# Sequence changes in a nanobody designed against a Bacteroidales UPF0102 protein

The target was UPF0102 protein B5F78_12015, from Bacteroidales.

Target sequence: MAEHNDLGKEGEDEAVRYLTEKGYCILHRNWRRGRNELDIIATKDGQLVFVEVKTRRNETYGHAEDAVNDRKIRTLVSLADSYIKKFELDLPARFDVITVIGEKPPFHIEHIENAFLPPIW

Starting nanobody, numbered sequentially along the chain: QVQLVESGGGLVQTGGSLRLSCAASGRTSGILAMGWFRQAPGKEREFVSSINLVNGATFYANSVKGRFTISRDNAKNTVYLQMNSLKAEDTAVYYCAAARLLDSAMSPESDYDYWGQGTQVTVSS

The predicted pose of the binder on its target:
């Protein structure tokens, strides 16, 4: 319901604050093509970084659920390719996952850099 | 391989306005930001304004905020600096610059890879 949507929005806001504190330059949030979107797009150290944000209320046994399945990976890579072409970017790209844990501040952040590589499809 | 050409400088009275243009040519793909710096005689070059060419965000030095406006054309090959309410302290050579890497909002001078030759702006009383 509204609380579930609010937790996701708070999680994305927290991920942006975390990335900004770490020196990332945020280019876009929630960049959409059709029904799919890239959560956060940033640059850091000469790289284009696409970040998928996951939110969880607590640190239960959901660590396996933080993985991004192959179908989701293909979708994200296709969106990232569209983004790169649209903005004519000439930077190496990587894909990260940030998991934001908690219902209220302070949140716990788990940041996995290079969480997956683009498959060839 | 990117060339930047400034235009629009000149002599203007205090309180007047000028519009600077910077046209980028060559291999412009991968340019993330363009901006303006200025250097008065005997002073260090200082940041004036910049625009992120991907998300459109604009940034201004405190000394020009509210008086200067940076903008771009739809093709991102040209940026403009509209300078209003000009003061004697705005007298300087204005340089256009472009960056392929953007790590911060007001990217320091060292982050800019390409520079124009500069255009003189003189504000007389």
């Amino acid at each position: 319901m509204a609380e579930h949507n609010d937790l996701g929005k708070e999680g994305e806001d927290e991920a942006v604050r975390y990335l900004t504190e770490k020196g990332y330059c945020i280019l876009h949030r929630n960049w959409r093509r059709g029904r799919n979107e890239l959560d956060i797009i940033a640059t850091k150290d000469g790289q284009l970084v696409f970040v998928e944000v996951k939110t969880r209320r607590n640190e239960t046994y959901g660590h396996a659920e933080d993985a991004v399945n192959d179908r989701k990976i293909r979708t994200l890579v296709s969106l990232a390719d569209s983004y790169i072409k649209k903005f004519e970017l000439d930077l190496p790209a990587r894909f990260d996952v940030i998991t934001v844990i908690g219902e209220k501040p302070p949140f716990h952040i788990e940041h996995i850099e290079n969480a997956f590589l683009p498959p060839i499809w | 391989q990117v060339q930047l050409v400034e235009s629009g400088g000149g002599l203007v009275q205090t309180g007047g306005s000028l519009r600077l243009s910077c046209a980028a040519s060559g291999r412009t793909s991968g340019i993330l930001a363009m901006g303006w710096f200025r250097q008065a005689p005997g002073k260090e070059r200082e940041f004036v304004s910049s625009i992120n060419l991907v998300n459109g965000a604009t940034f201004y030095a405190n000394s020009v905020k509210g008086r200067f406006t940076i903008s771009r054309d739809n093709a991102k090959n040209t940026v403009y600096l509209q300078m209003n309410s000009l003061k004697a302290e705005d007298t300087a050579v204005y340089y256009c610059a472009a960056a392929r890497l953007l790590d911060s909002a007001m990217s320091p001078e060292s982050d800019y890879d390409y520079w124009g030759q500069g255009t003189q702006v003189t504000v007389s009383s």

All structures and binding effects described here are computed predictions, not experimental measurements.

## 1. E to P at position 109

The first mutant changed E to P at position 109, in the nanobody's CDR3. The starting design had no reliable placement on the target, so E109 had no known partners.

The mutant outperformed the start in silico and became the baseline. P109 made no consistent contact with the target, so any benefit was probably indirect. Proline restricts the backbone and may have steadied the loop.

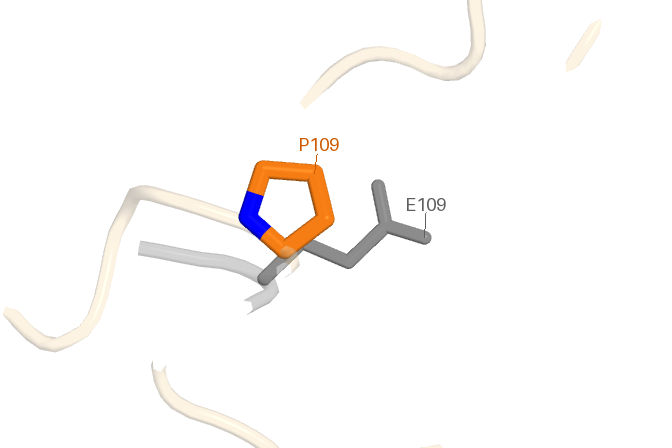
E to P at position 109, with no target residue near enough to draw; close-ups show the old side chain in gray, the new one in orange and target residues in blue. Each close-up shows one of several predicted models, with close polar atoms joined by dashes; the text follows the consensus of the predictions, so the two can differ.

## 2. G to E at position 56

Next came G to E at position 56 in CDR2, where the glycine had no lasting contact with the target.

This change was predicted to boost binding and was carried forward. E56 also stayed clear of the target, so contacts did not explain the gain. Replacing a flexible glycine may have limited the shapes available to CDR2.

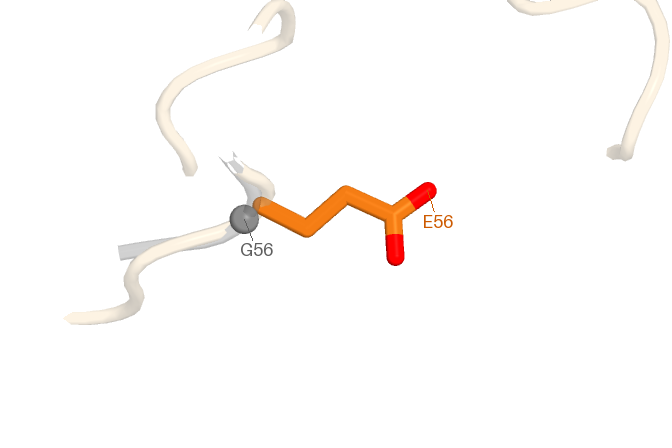
G to E at position 56, with no target residue within drawing range.

## 3. V to Y at position 54

This mutant changed V to Y at position 54 in CDR2. The valine rested against the target's L27, on a strand, and F87, on a helix.

It ranked far lower than the baseline and was dropped. The model could no longer place the nanobody with confidence. Valine is compact and nonpolar, a good match for these hydrophobic partners, and tyrosine's ring was probably too large for the space.

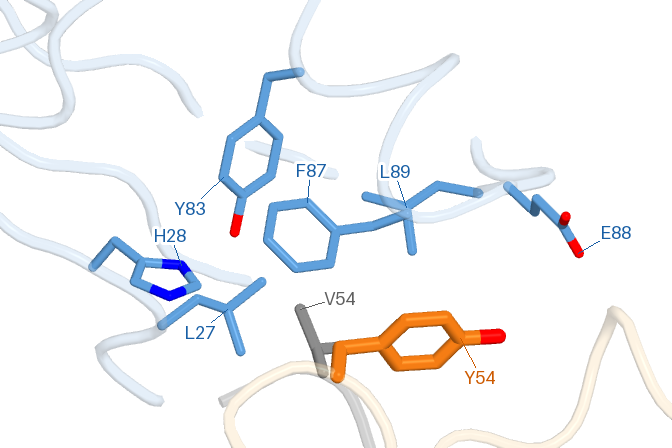
V to Y at position 54, laid onto the earlier design's pose, with target residues L27, H28, Y83, F87, E88 and L89.

## 4. L to F at position 32

In CDR1, the change was L to F at position 32. The leucine brushed the target's loop residues L89 and L91.

The result was a large predicted loss, and L32 stayed. No dependable pose emerged. Phenylalanine is also hydrophobic, but its rigid ring may have crowded the target or disturbed the nanobody's own loops.

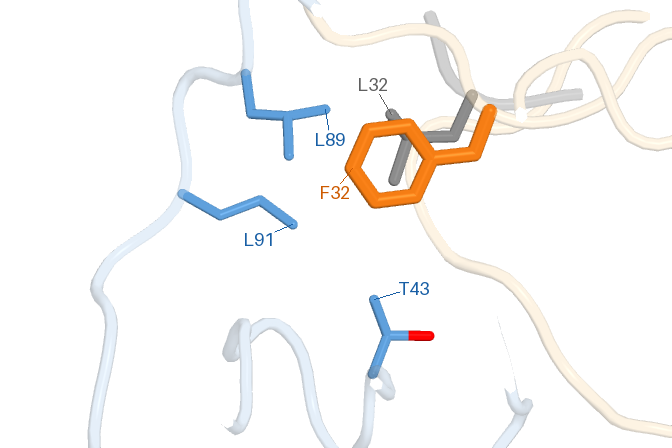
L to F at position 32, with target residues T43, L89 and L91.

## 5. A to G at position 57

Back in CDR2, this mutant carried A to G at position 57. The alanine had no regular partner on the target.

The change was predicted to be tolerated, ranking about level with the baseline, and was not adopted. G57 did not engage the target either, suggesting that the lost methyl group mattered little.

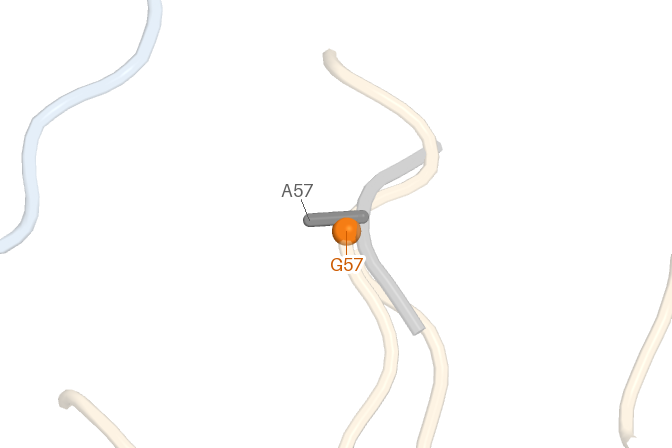
A to G at position 57, with no target residue close enough to show.

## 6. S to R at position 29

Here the change was S to R at position 29 in CDR1. The serine did not consistently reach the target.

The mutant ranked higher and became the baseline. R29 lay against the target's loop residue E88. Its length likely let it span a gap that serine could not, and its positive charge suits an acidic neighbor, although no salt bridge was seen.

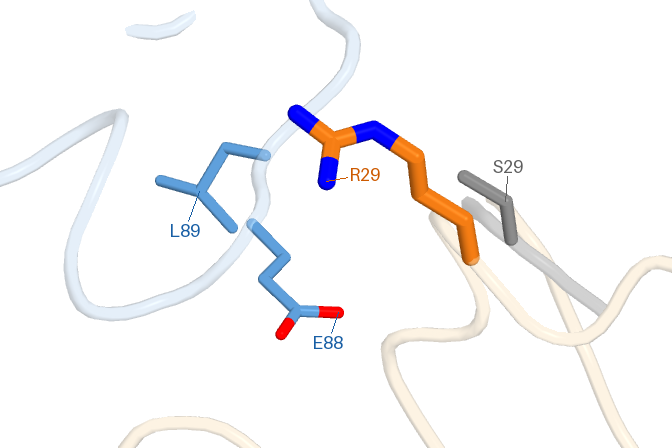
S to R at position 29, with target residues E88 and L89.

## 7. N to I at position 52

This mutant changed N to I at position 52 in CDR2. The asparagine only grazed C25 and L27 on the target's strand.

The change was predicted to be severely damaging and was discarded. The nanobody's placement became uncertain. Such light contacts hardly explained so large an effect, but asparagine often shapes a loop through internal hydrogen bonds, which isoleucine's side chain cannot make.

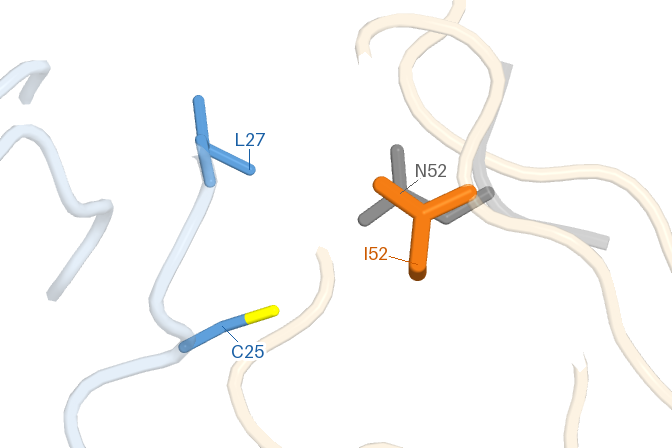
N to I at position 52, with target residues C25 and L27.

## 8. R to K at position 29

The next change was R to K at position 29, where the arginine leaned on the target's E88.

Predicted binding was essentially unchanged, and the baseline kept R29. Lysine met E88 in the same way, suggesting that a long, positive side chain mattered more than arginine's particular tip.

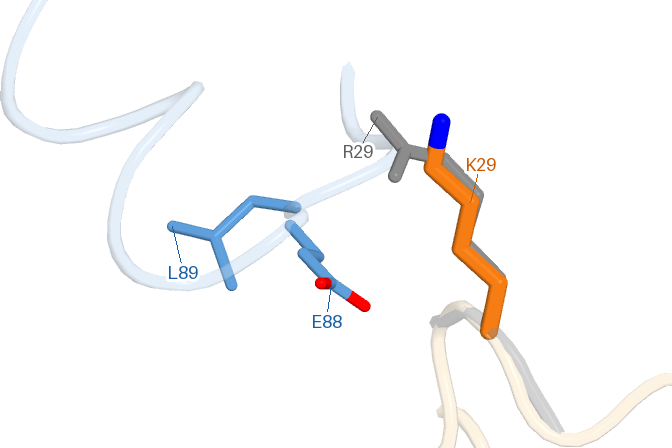
R to K at position 29, with target residues E88 and L89.

## 9. Positions 29, 54 and 101

This mutant combined R to S at position 29, V to I at position 54 and L to F at position 101 in CDR3. On the target, R29 had contacted E88, V54 had sat against L27 and F87, and L101 had skimmed G46 and L91.

The combination underperformed in silico and was set aside. S29 only brushed E88, while I54 kept valine's partners. F101 pressed against the target's G46 but lost L91. Weaker contact with E88 was a plausible cause, though no change could be singled out.

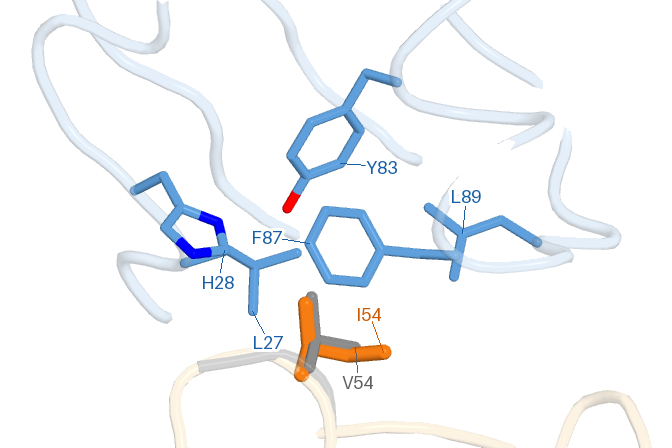
V to I at position 54, with target residues L27, H28, Y83, F87 and L89.

## 10. N to M at position 52

This mutant carried N to M at position 52, replacing the asparagine that lightly met the target's C25 and L27.

Predicted binding diminished sharply, so N52 remained. As with isoleucine, the model found no convincing pose. Methionine is flexible and unbranched, so branching alone was unlikely to explain the earlier loss. Both replacements lacked asparagine's polar amide.

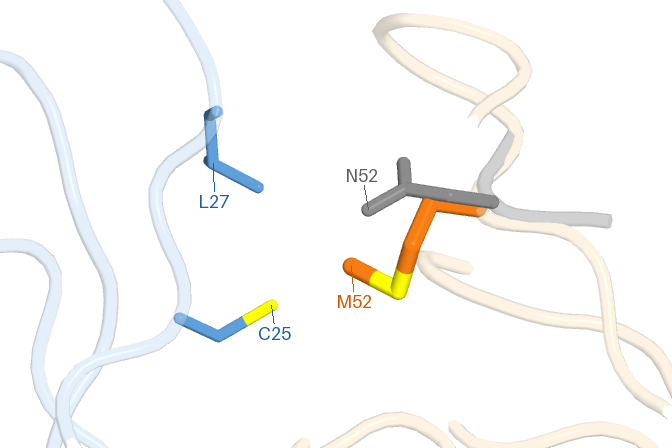
N to M at position 52, with target residues C25 and L27.

## 11. N to S at position 52

The change here was N to S at position 52, putting a small polar residue where asparagine had grazed the target's C25 and L27.

It ranked far below the baseline and was not kept. S52 had no stable target contact. Meanwhile, the nanobody's L102 settled against the target's L27 and made a backbone hydrogen bond to the target's T43, suggesting a shifted fit. Polarity alone seemed insufficient at position 52, which may need asparagine's exact length and hydrogen-bonding pattern.

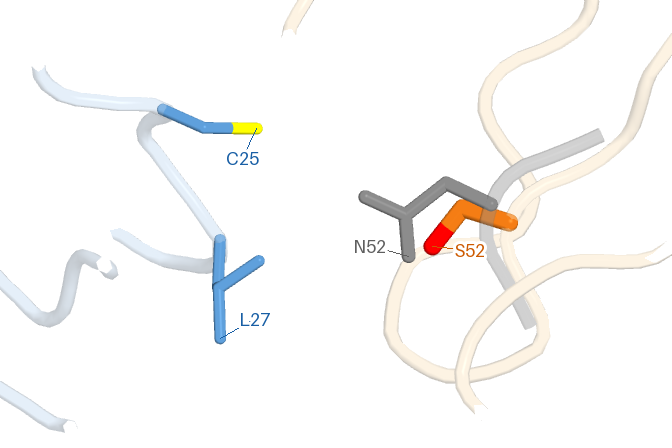
N to S at position 52, with target residues C25 and L27.

## 12. V to Y at position 54

V to Y at position 54 was tried again, now on the baseline containing R29. The valine still nestled against the target's L27 and F87.

The mutant underperformed by a wide margin in silico, and V54 was retained. Once more there was no trustworthy pose. The added CDR1 contact apparently could not offset a bulky ring here.

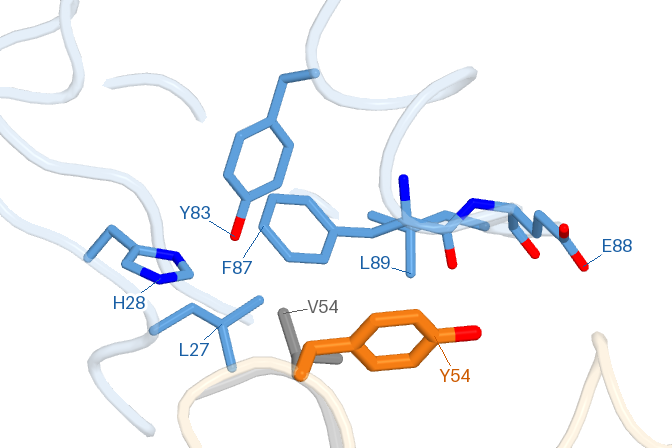
V to Y at position 54, overlaid on the earlier design's pose, with target residues L27, H28, Y83, F87, E88 and L89.

## 13. Positions 29, 101 and 109

The changes were R to S at position 29, L to R at position 101 and P to E at position 109. R29 had rested on the target's E88, L101 had lightly touched its G46 and L91, and P109 had no steady partner.

Together they gave a predicted loss, leaving the baseline in place. S29 just reached the target's E88 and D90, and E109 made no lasting contact. R101 lay against the target's D45 and G46, forming a salt bridge with D45. The nanobody's L32 and L102 gained contacts with the target's T43, but its D103 came close to the like-charged D45.

That repulsion, or the reversal of two earlier gains, may have outweighed the new contacts. The effect of R101 alone remained unknown.

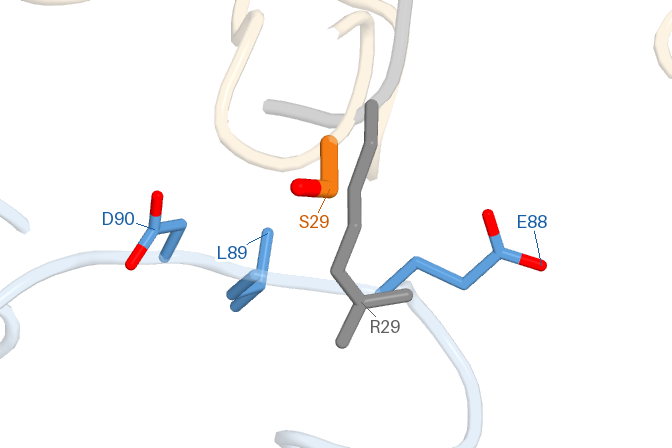
R to S at position 29, with target residues E88, L89 and D90.

## 14. Positions 31, 103 and 105

This mutant paired I to L at position 31 in CDR1 with two CDR3 changes, D to R at position 103 and A to D at position 105. Only D103 had regularly touched the target, making faint contact with C25.

The set was predicted to be advantageous, and all three changes entered the baseline. R103 still only grazed C25, while L31 and D105 stayed off the target, so contacts did not account for the gain. Removing a negative charge that could approach the target's D45 may have helped, but the changes were not tested separately.

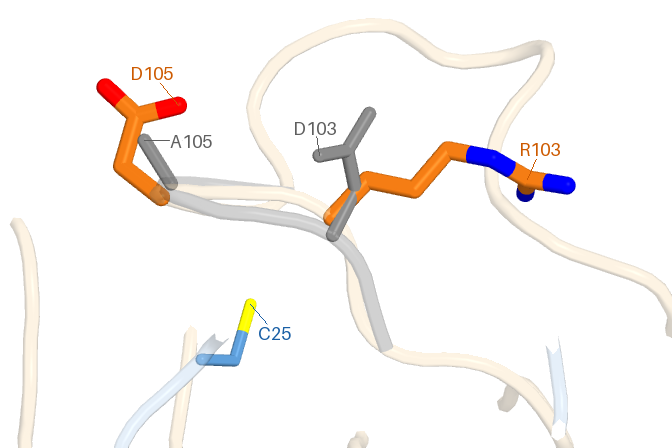
D to R at position 103 and A to D at position 105, with target residue C25.

## 15. Positions 29, 30 and 54

This mutant carried R to S at position 29, G to S at position 30 in CDR1 and V to I at position 54. R29 had lain against the target's E88 and hydrogen-bonded to its L89 backbone. G30 had shared a backbone-to-backbone hydrogen bond with E88, and V54 had contacted the target's L27 and F87.

The trio was predicted to diminish binding greatly and was dropped. S29 kept only a light touch on E88, and S30 had no stable contact. I54 held valine's partners and added the target's L89. Losing CDR1's hydrogen bonds was the likeliest cause, and glycine may allow a backbone shape that serine disfavors. The individual effects were not isolated.

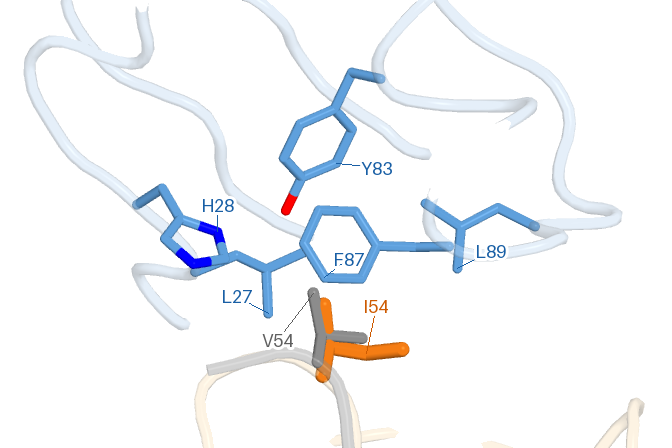
V to I at position 54, shown among target residues L27, H28, Y83, F87 and L89.

## 16. Positions 54, 100 and 104

V to I at position 54 was joined by two CDR3 changes, R to K at position 100 and S to G at position 104. On the target, V54 had sat against L27 and F87, R100 had brushed L91, and S104 had brushed C25.

The mutant ranked about even with the baseline and did not replace it. I54 again added the target's L89, while K100 and G104 kept their predecessors' faint contacts. The site seemed to have room for isoleucine, which pointed toward the accompanying changes as the source of the losses in mutants 9 and 15.

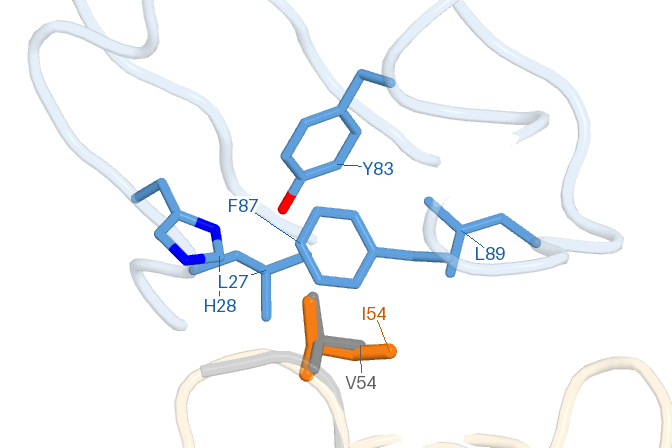
V to I at position 54, beside target residues L27, H28, Y83, F87 and L89.

## The resulting design

Mutant 14 was the best overall, ranking far higher than the start and giving a confidently predicted interface. It differed from the start by R29, L31, E56, R103, D105 and P109.

Final sequence: QVQLVESGGGLVQTGGSLRLSCAASGRTRGLLAMGWFRQAPGKEREFVSSINLVNEATFYANSVKGRFTISRDNAKNTVYLQMNSLKAEDTAVYYCAAARLLRSDMSPPSDYDYWGQGTQVTVSS

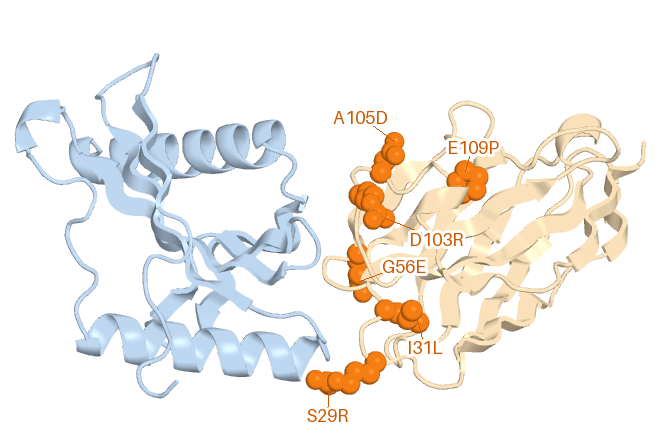
The whole final complex, with the target in pale blue, the nanobody in pale orange and side chains that differ from the start as orange spheres.

## What this target wants from a binder

The predictions favor CDR1 holding the target's loop at E88 and L89. That calls for a long, positive side chain at nanobody position 29, arginine or lysine, and for keeping G30, whose backbone hydrogen-bonded to E88.

In CDR2, they favor a compact aliphatic residue at position 54, valine or probably isoleucine, against the target's L27 and F87. The nanobody's N55 contacted L27 and hydrogen-bonded to the backbone of the target's I26 and L27, while L102 in CDR3 rested on the target's C25. Both look worth preserving, though neither was varied. The models also favor E56, P109 and the combination of L31, R103 and D105, despite little or no direct contact.

The predictions argue against tyrosine at position 54, phenylalanine at position 32 and a return to serine at position 29. They also argue against replacing N52, where every substitute tried brought a large predicted loss despite how lightly the asparagine touched the target.